Designing a small helical binder for CheD

How can a helical protein hold on to a surface made largely of loops? Loops expose greasy side chains right beside backbone groups that need hydrogen bonds, so a binder has to cover the former without stranding the latter. That is the problem posed by this site on the probable chemoreceptor glutamine deamidase CheD from Notoacmeibacter. Every structure and every effect on binding described here is computed, and none is measured.

The target sequence is MTQMGLHKKIVGQGEYAVTKDLDMTLSAVLGSCVACCAFDPVRGLGGMNHILLPGKTGASVAEQRGYGAWLMEMMLNEMFKQGASHADIRLKLFGGARMFTSNCQPGEENIAFVRDFVRAERYQVVAEDLGGQKARRVNFQAVTGRAWVKAIDDTIIEQPVKPLPKPAATGDVDFF

The starting binder, of 79 residues, is MTKEEKIKDLFKQADKKVYALLKKMKPYDEGKEAYLEIRNEKLDEFLKNPNEYSEFDVINTLIEIYIALYLIYEEQQEQ

Modelled complex:
């Protein structure tokens, strides 16, 4: 792997991508948004989405959550069409920063939604880097499941799949 | 705080983050002018119609502006 990013695809807000291309890196810059990075190591494919719940005045909680579920389902259903199995999919979650001092925190809402979704749909989360105050760049090699997370202004820190995370059922986060 | 005061406070917080970034960019004066043009347009929009936007919308807009500037800065570093 001499050139990460040779096949680089930016996943914008509200978008998703799914690939079987071993040389593809999916990338996103996340403020309050959450990226769900999914991979099926048995079938050799994965995807990334870029989730932001709508916050406009007048949107009900159900409408916000329905939109979030749609974003998750668009990516996951495409993975299923390409042969992925629910039981073999593993997830890595990134983002949800609290970049401003405020009583309203979109990052917290995005995190809460994604956590509720993955619990309700019984997906296995194998790594998280959520919250904090800094925006992040995430690069995700979808086929291998390898992810690199860099806080803006920090050195790139690789997060390989090899270290098995401790269970995160109580909100604990594996540290780097 | 009133809704208007909350919006102005969020813009002040964003200014601090953006100016710290702009000091790393060149040319600083051109970057500042570009930021102020976008910033003031959005501030005016939110203050004219404060009930059409949630505080979440304001925060997300400010984050998007900051990230867009960061991407420009990052491209400068590749030269």
């Amino acid at each position: 792997m001499t050139q990460m990013g040779l096949h680089k695809k930016i996943v914008g807000q509200g978008e998703y991508a799914v690939t079987k291309d071993l040389d593809m890196t999916l990338s996103a810059v996340l403020g309050s948004c959450v990226a769900c990075c999914a991979f099926d190591p048995v079938r050799g494919l994965g995807g990334m989405n870029h989730i932001l719940l709508p916050g406009k005045t007048g949107a009900s909680v159900a409408e916000q959550r329905g939109y979030g579920a749609w974003l998750m389902e668009m990516m996951l259903n495409e993975m299923f069409k390409q042969g992925a199995s629910h039981a073999d999919i593993r997830l890595k979650l990134f983002g949800g920063a609290r970049m401003f001092t405020s009583n309203c925190q979109p990052g917290e809402e995005n995190i809460a939604f994604v956590r509720d979704f993955v619990r309700a749909e019984r997906y296995q989360v194998v790594a998280e880097d959520l919250g904090g105050q800094k925006a992040r760049r995430v690069n995700f090699q979808a086929v291998t499941g390898r992810a690199w997370v860099k806080a803006i202004d920090d050195t790139i820190i690789e997060q390989p799949v090899k270290p098995l995370p401790k269970p995160a059922a109580t909100g604990d986060v594996d540290f780097f | 705080m009133t809704k208007e005061e909350k919006i102005k406070d969020l813009f002040k917080q964003a200014d601090k983050k953006v100016y710290a970034l702009l000091k790393k960019m060149k040319p600083y004066d051109e970057g500042k002018e570009a930021y102020l043009e976008i910033r003031n347009e959005k501030l005016d929009e939110f203050l004219k119609n404060p009930n059409e936007y949630s505080e979440f919308d304001v925060i997300n807009t400010l984050i998007e502006i900051y990230i867009a500037l960061y991407l420009i800065y990052e491209e400068q570093q590749e030269q």

The binder meets the target with helices 1 and 3. Both gather around the target's M99 and F100, and helix 3 also reaches the target's loop around G55, its P106, and the strands carrying V29 and R137. Each variant is made from the running best and compared with it.

What happens with A14D+K17F in helix 1 and L71Q in helix 3? Predicted binding is reduced. The binder's D14 still touches the target's F100, and Q71 still touches the target's V29, but both put polar groups against nonpolar ones. F17 keeps the lysine's packing on the target's M99 and F100 while losing its hydrogen bond to the M99 backbone. Any of these could contribute, and the starting design remains the running best.

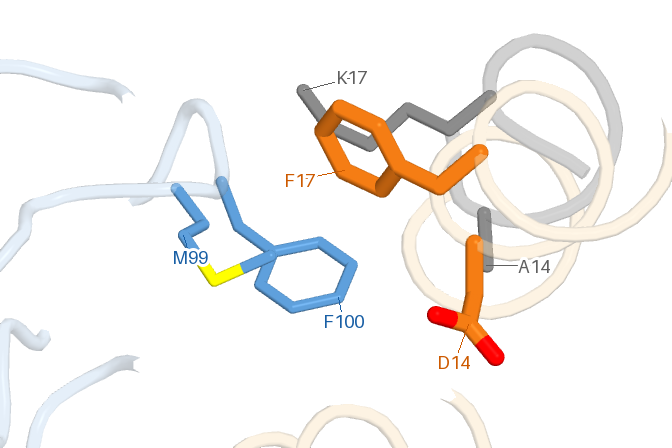
K17F and A14D beside the target's M99 and F100, with old side chains in gray, new ones in orange and target residues in blue. Each close-up shows one of several predicted models, with close polar atoms joined by dashes; the text goes by what most predictions agree on, which may be fewer bonds.

How does K17H+D57R+E74L fare? It leaves predicted binding essentially unchanged, and is not kept. The binder's H17 preserves the bond to the target's M99 backbone and adds one to its D154, though it leaves F100. The binder's K24 and Y66 also pick up the target's D153 and D154, respectively. Against that, R57 gives up the aspartate's contact with the target's K56, and L74 merely rests on the target's R137 where glutamate made a salt bridge. Gains and losses may cancel.

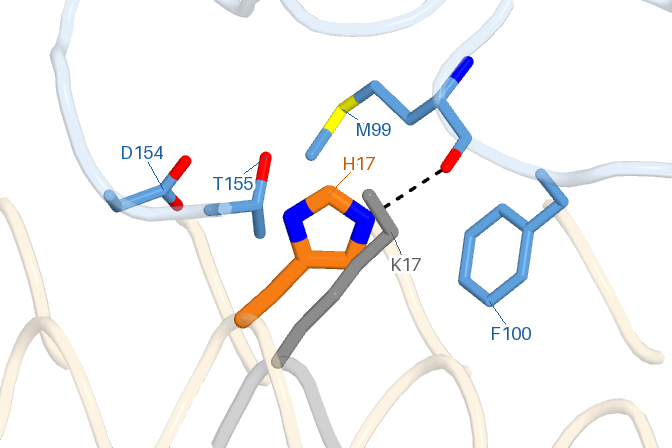
K17H with the target's M99, F100, D154 and T155.

What does L62W do in helix 3? It greatly reduces predicted binding. Tryptophan lies against the target's F100 just as leucine does, so the contacts alone offer no explanation. Perhaps the large ring fits poorly among the other binder side chains around that phenylalanine. Leucine stays.

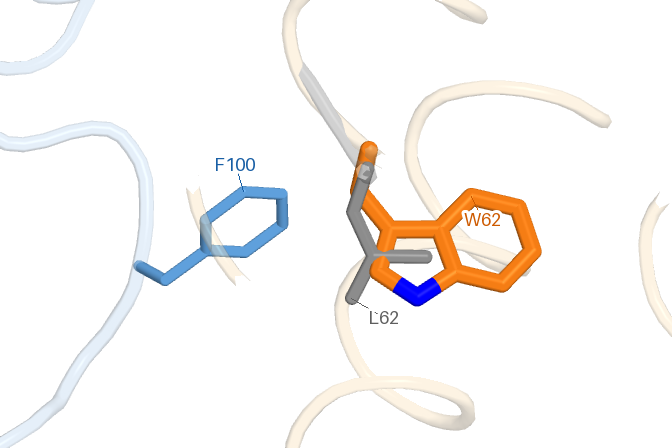
L62W next to the target's F100.

And Q13W, in helix 1? Predicted binding falls sharply, and the variant cannot be placed on the target with confidence. The binder's glutamine, which we keep, packs against the target's F100 and T101 and hydrogen-bonds to the T101 backbone. A slim, polar-tipped side chain suits such a loop edge, and a rigid indole probably cannot take over its job.

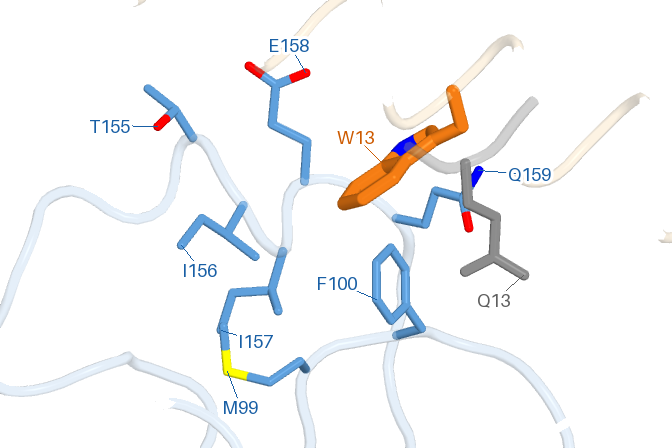
Q13W with the target's M99, F100 and T155 through Q159.

What comes of F56R, early in helix 3? Predicted binding stays about level. The binder's phenylalanine lies across the target's G55, C104, Q105, P106 and E109. Arginine keeps G55 and P106, forms a salt bridge with E109 and bonds to the target's P54 backbone, while the binder's N60 slips off P106. Polar bonds seem to compensate for lost packing, and the running best is unaltered.

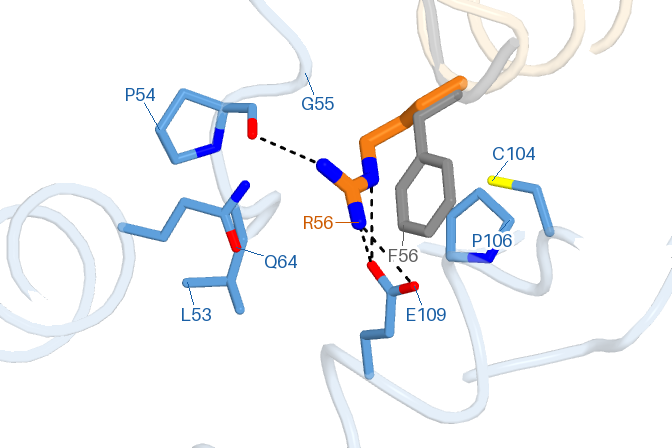
F56R among the target's P54, G55, P106 and E109.

How does the binder respond to Q13L+E55D+I59F? Predicted binding is greatly reduced, with no reliable bound arrangement. Leucine cannot make the glutamine's bond to the target's T101 backbone. Aspartate may be too short to reach the target's S102 as glutamate does, and phenylalanine may crowd the spot where isoleucine meets the target's C104 and P106. We cannot separate these possibilities, and all three changes are dropped.

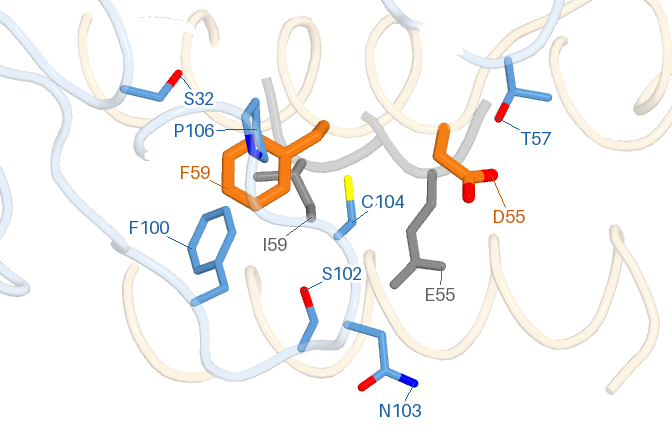
I59F and E55D near the target's F100, S102, C104 and P106.

What about I59S by itself? The loss in predicted binding is large, and again the model finds no convincing placement. Serine is small and polar, with little to offer the target's C104 and P106 in place of the isoleucine's hydrocarbon. This position appears to need a nonpolar side chain that fills the space, so isoleucine remains.

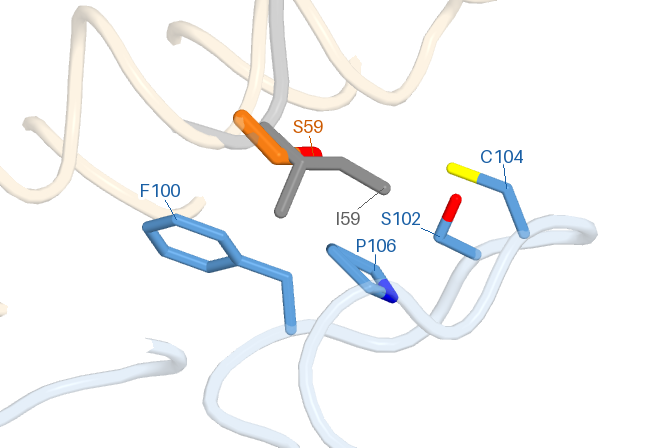
I59S with the target's F100, S102, C104 and P106.

What follows from N51D, in a loop of the binder? Predicted binding hardly moves. The asparagine only grazes the target's T57, and aspartate makes no lasting contact. A charge this far out on the rim probably has little to act on, and the change is not adopted.

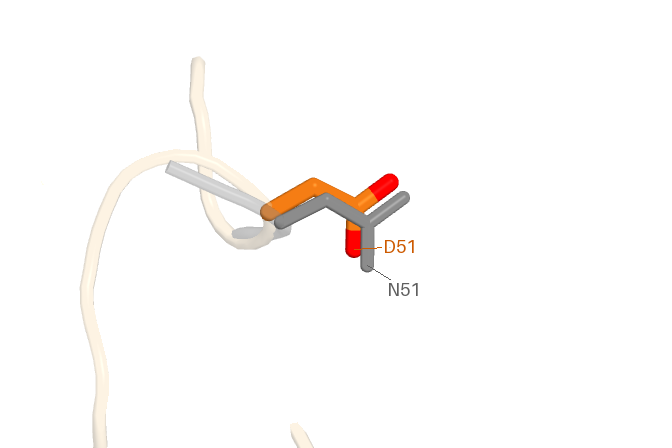
N51D, with no target residue near enough to draw.

How does I67Y turn out, further along helix 3? Predicted binding is much reduced, and the complex becomes uncertain. The binder's isoleucine sits on the target's V29, a natural pairing of branched hydrocarbons. Tyrosine is longer and ends in a hydroxyl, and there may be no room for it against that strand. We keep isoleucine.

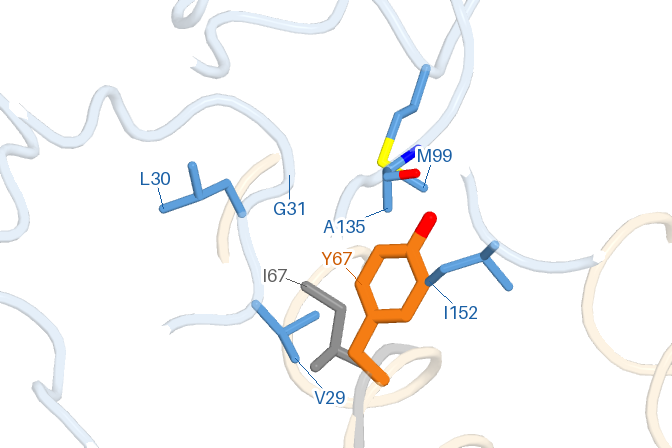
I67Y, laid onto the earlier design's pose, near the target's V29, L30, G31 and M99.

What is the effect of I63K, in the middle of helix 3? It brings a steep drop in predicted binding. The binder's isoleucine packs on the target's M99 and F100. Lysine keeps M99, touches the target's G31 and hydrogen-bonds to the target's Q13, but it leaves F100, the binder shifts, and its N60 loses the target's P106. A long, positively charged side chain seems ill suited here, and it is discarded.

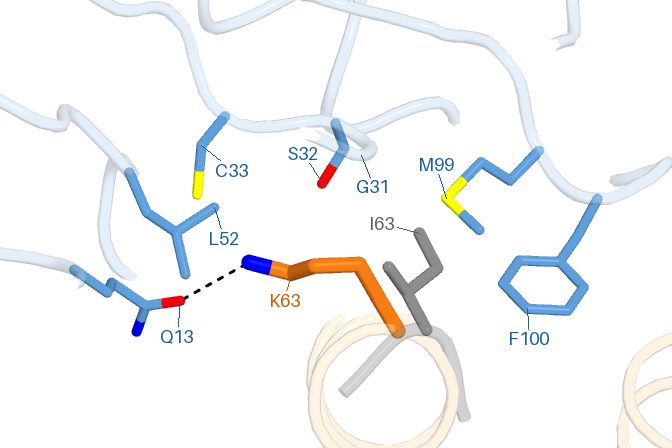
I63K among the target's Q13, G31, S32, M99 and F100.

What does Y53N do at the start of helix 3? Predicted binding is improved. The tyrosine only brushes the target's T57, whereas asparagine packs against the target's K56. The binder's F56 now meets that lysine too, although its N60 loses the target's L52. The smaller side chain may let this end of the helix settle against the loop. Y53N enters the running best.

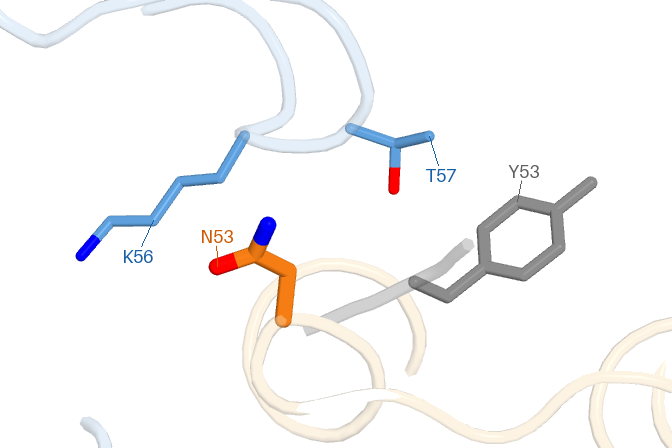
Y53N beside the target's K56 and T57, with the earlier binder laid onto the variant's pose.

Where does F56Y+N60L+I63E, all in helix 3, take us? It improves predicted binding. The binder's E63 retains the isoleucine's packing on the target's S32, M99 and F100, adds G31, and hydrogen-bonds to both the backbone and the side chain of S32. Its carbon stem can cover nonpolar surface while its tip satisfies the loop. L60 gives the target's P106 a greasier partner than asparagine, and Y56 keeps the phenylalanine's contacts except the target's C104. The binder's E55 also leaves C104, while its D57 gains the target's G55 and a bond to the T57 backbone. No single change can claim the credit, and all three are carried forward.

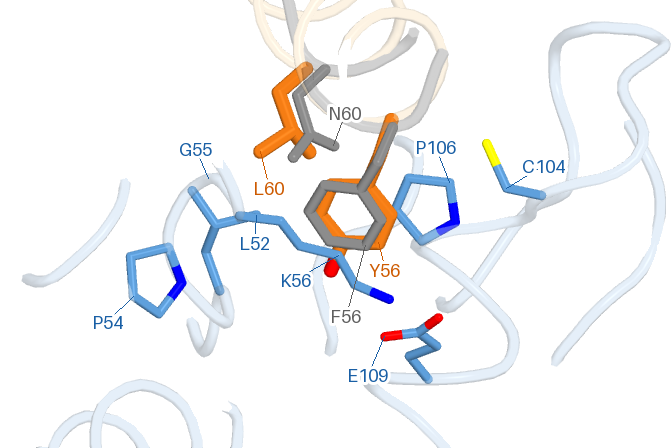
F56Y and N60L near the target's G55, K56, P106 and E109.

What happens with K6Q+A20K in helix 1 and E63L in helix 3? Predicted binding is reduced by a wide margin. Binder positions 6 and 20 make only glancing contact beforehand, and K20 makes none that persists. L63 still packs on the target's M99 and F100 but abandons G31 and the bonds to S32. The binder's K17 loses the salt bridge it has by now formed with the target's D154, and its N53 leaves the target's K56; new contacts from the binder's E55 to the target's S102 and N103 evidently do not compensate. Losing the glutamate is a plausible cause, though it is not isolated. The variant is set aside.

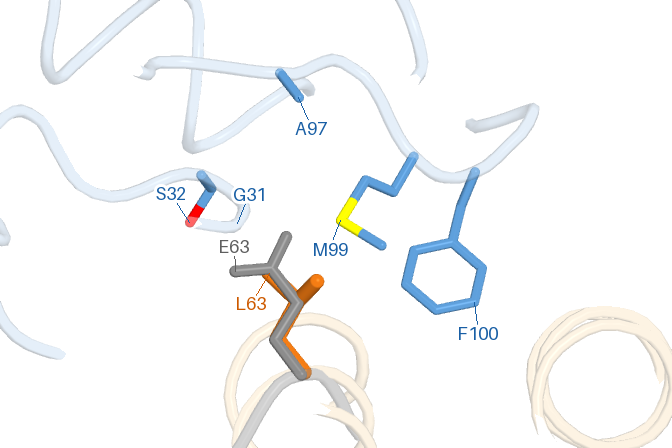
E63L with the target's G31, S32, M99 and F100.

How does A14Y fare in helix 1? Predicted binding suffers a large reduction. Tyrosine touches the target's F100 as alanine does, but the binder's K17 loses its packing on the target's D154. The extra bulk may hold the helix away from the target. Together with the earlier variant containing A14D, this suggests a place for a small nonpolar residue, and alanine stays.

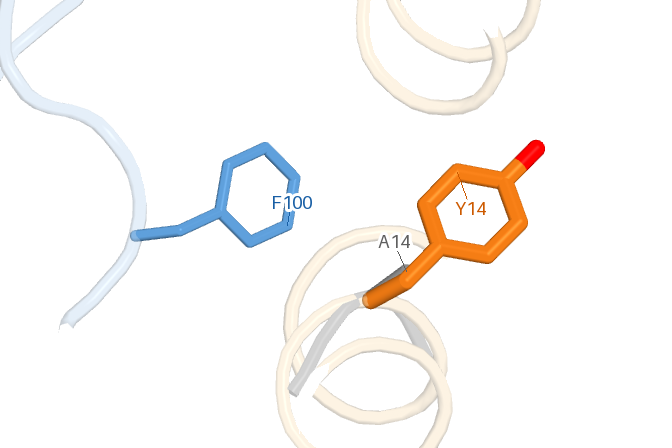
A14Y against the target's F100.

What do we get from Y56K+L60I+E63D? Predicted binding is reduced. The binder's K56 forms a salt bridge with the target's E109 and bonds to its Q64 and P54 backbone, but gives up the tyrosine's packing on the target's K56 and P106. I60 keeps the target's P106 and adds L52. D63 holds the bonds to the target's S32 yet no longer packs on G31, M99 or F100, presumably because it is a carbon shorter. The binder's D57 also loses its bond to the target's T57 backbone. Lost packing may outweigh the new bonds, and the running best stands.

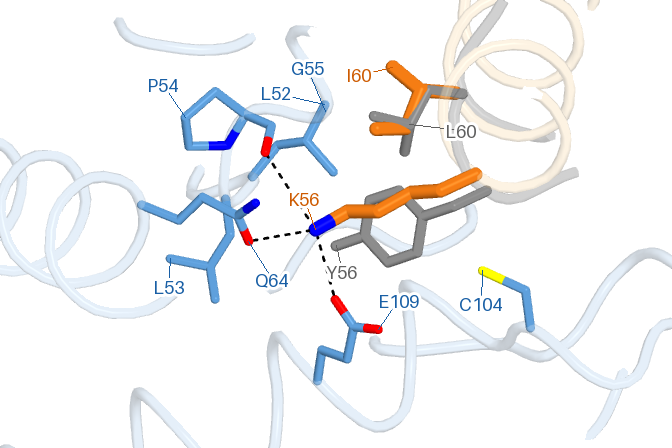
Y56K and L60I among the target's L52, P54, G55, Q64 and E109.

And L71H, late in helix 3? Predicted binding is about the same. Leucine at this stage only skims the target's V29 and R137. Histidine packs on V29, and the binder's Y56 picks up the target's C104, with no clear benefit. The position seems peripheral, and leucine is retained.

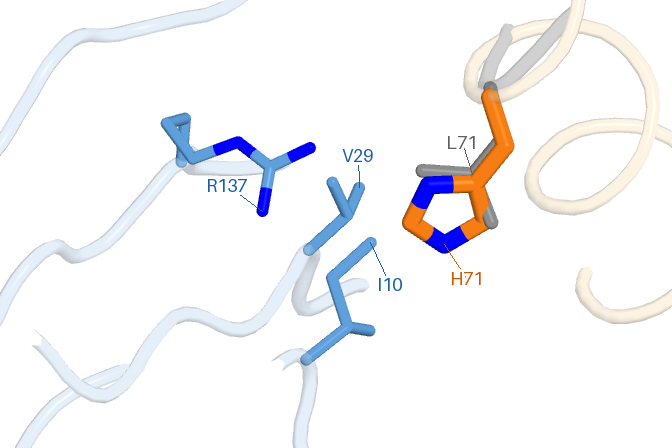
L71H near the target's I10, V29 and R137.

The best design overall carries Y53N+F56Y+N60L+I63E. Its modelled interface is confident, and its predicted binding is greatly improved over the start.

Its sequence is MTKEEKIKDLFKQADKKVYALLKKMKPYDEGKEAYLEIRNEKLDEFLKNPNENSEYDVILTLEEIYIALYLIYEEQQEQ

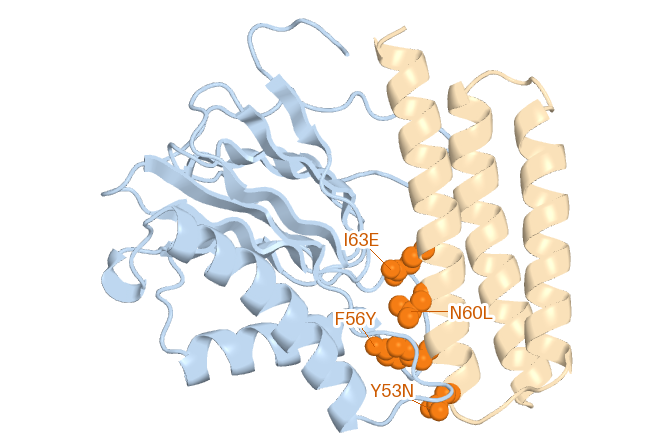
The final complex, with the target in pale blue, the binder in pale orange and the side chains that differ from the start as orange spheres.

So what does this target want? The predictions favor a close-fitting collar around its M99 and F100, built from the binder's L10, Q13, A14, K17, I59, L62 and Y66. Keep position 14 small, 59 and 62 aliphatic and medium-sized, and 13 and 17 able to bond to the loop's backbone. At 63 the favored design has glutamate, long enough to pack on that same pair while bonding to the target's S32.

Toward the start of helix 3, the predictions favor asparagine at 53 and aspartate at 57 against the target's G55 to T57 loop, with tyrosine at 56 and leucine at 60 over the target's P106. At the other end, the binder's I67 and Y70 cover the target's V29, and E74 pairs with its R137. Binder positions 51 and 71 seem tolerant. Avoid large aromatics at 13, 14, 62 and 67, serine at 59 and lysine at 63, and do not expect a new salt bridge to improve predicted binding when it costs close packing.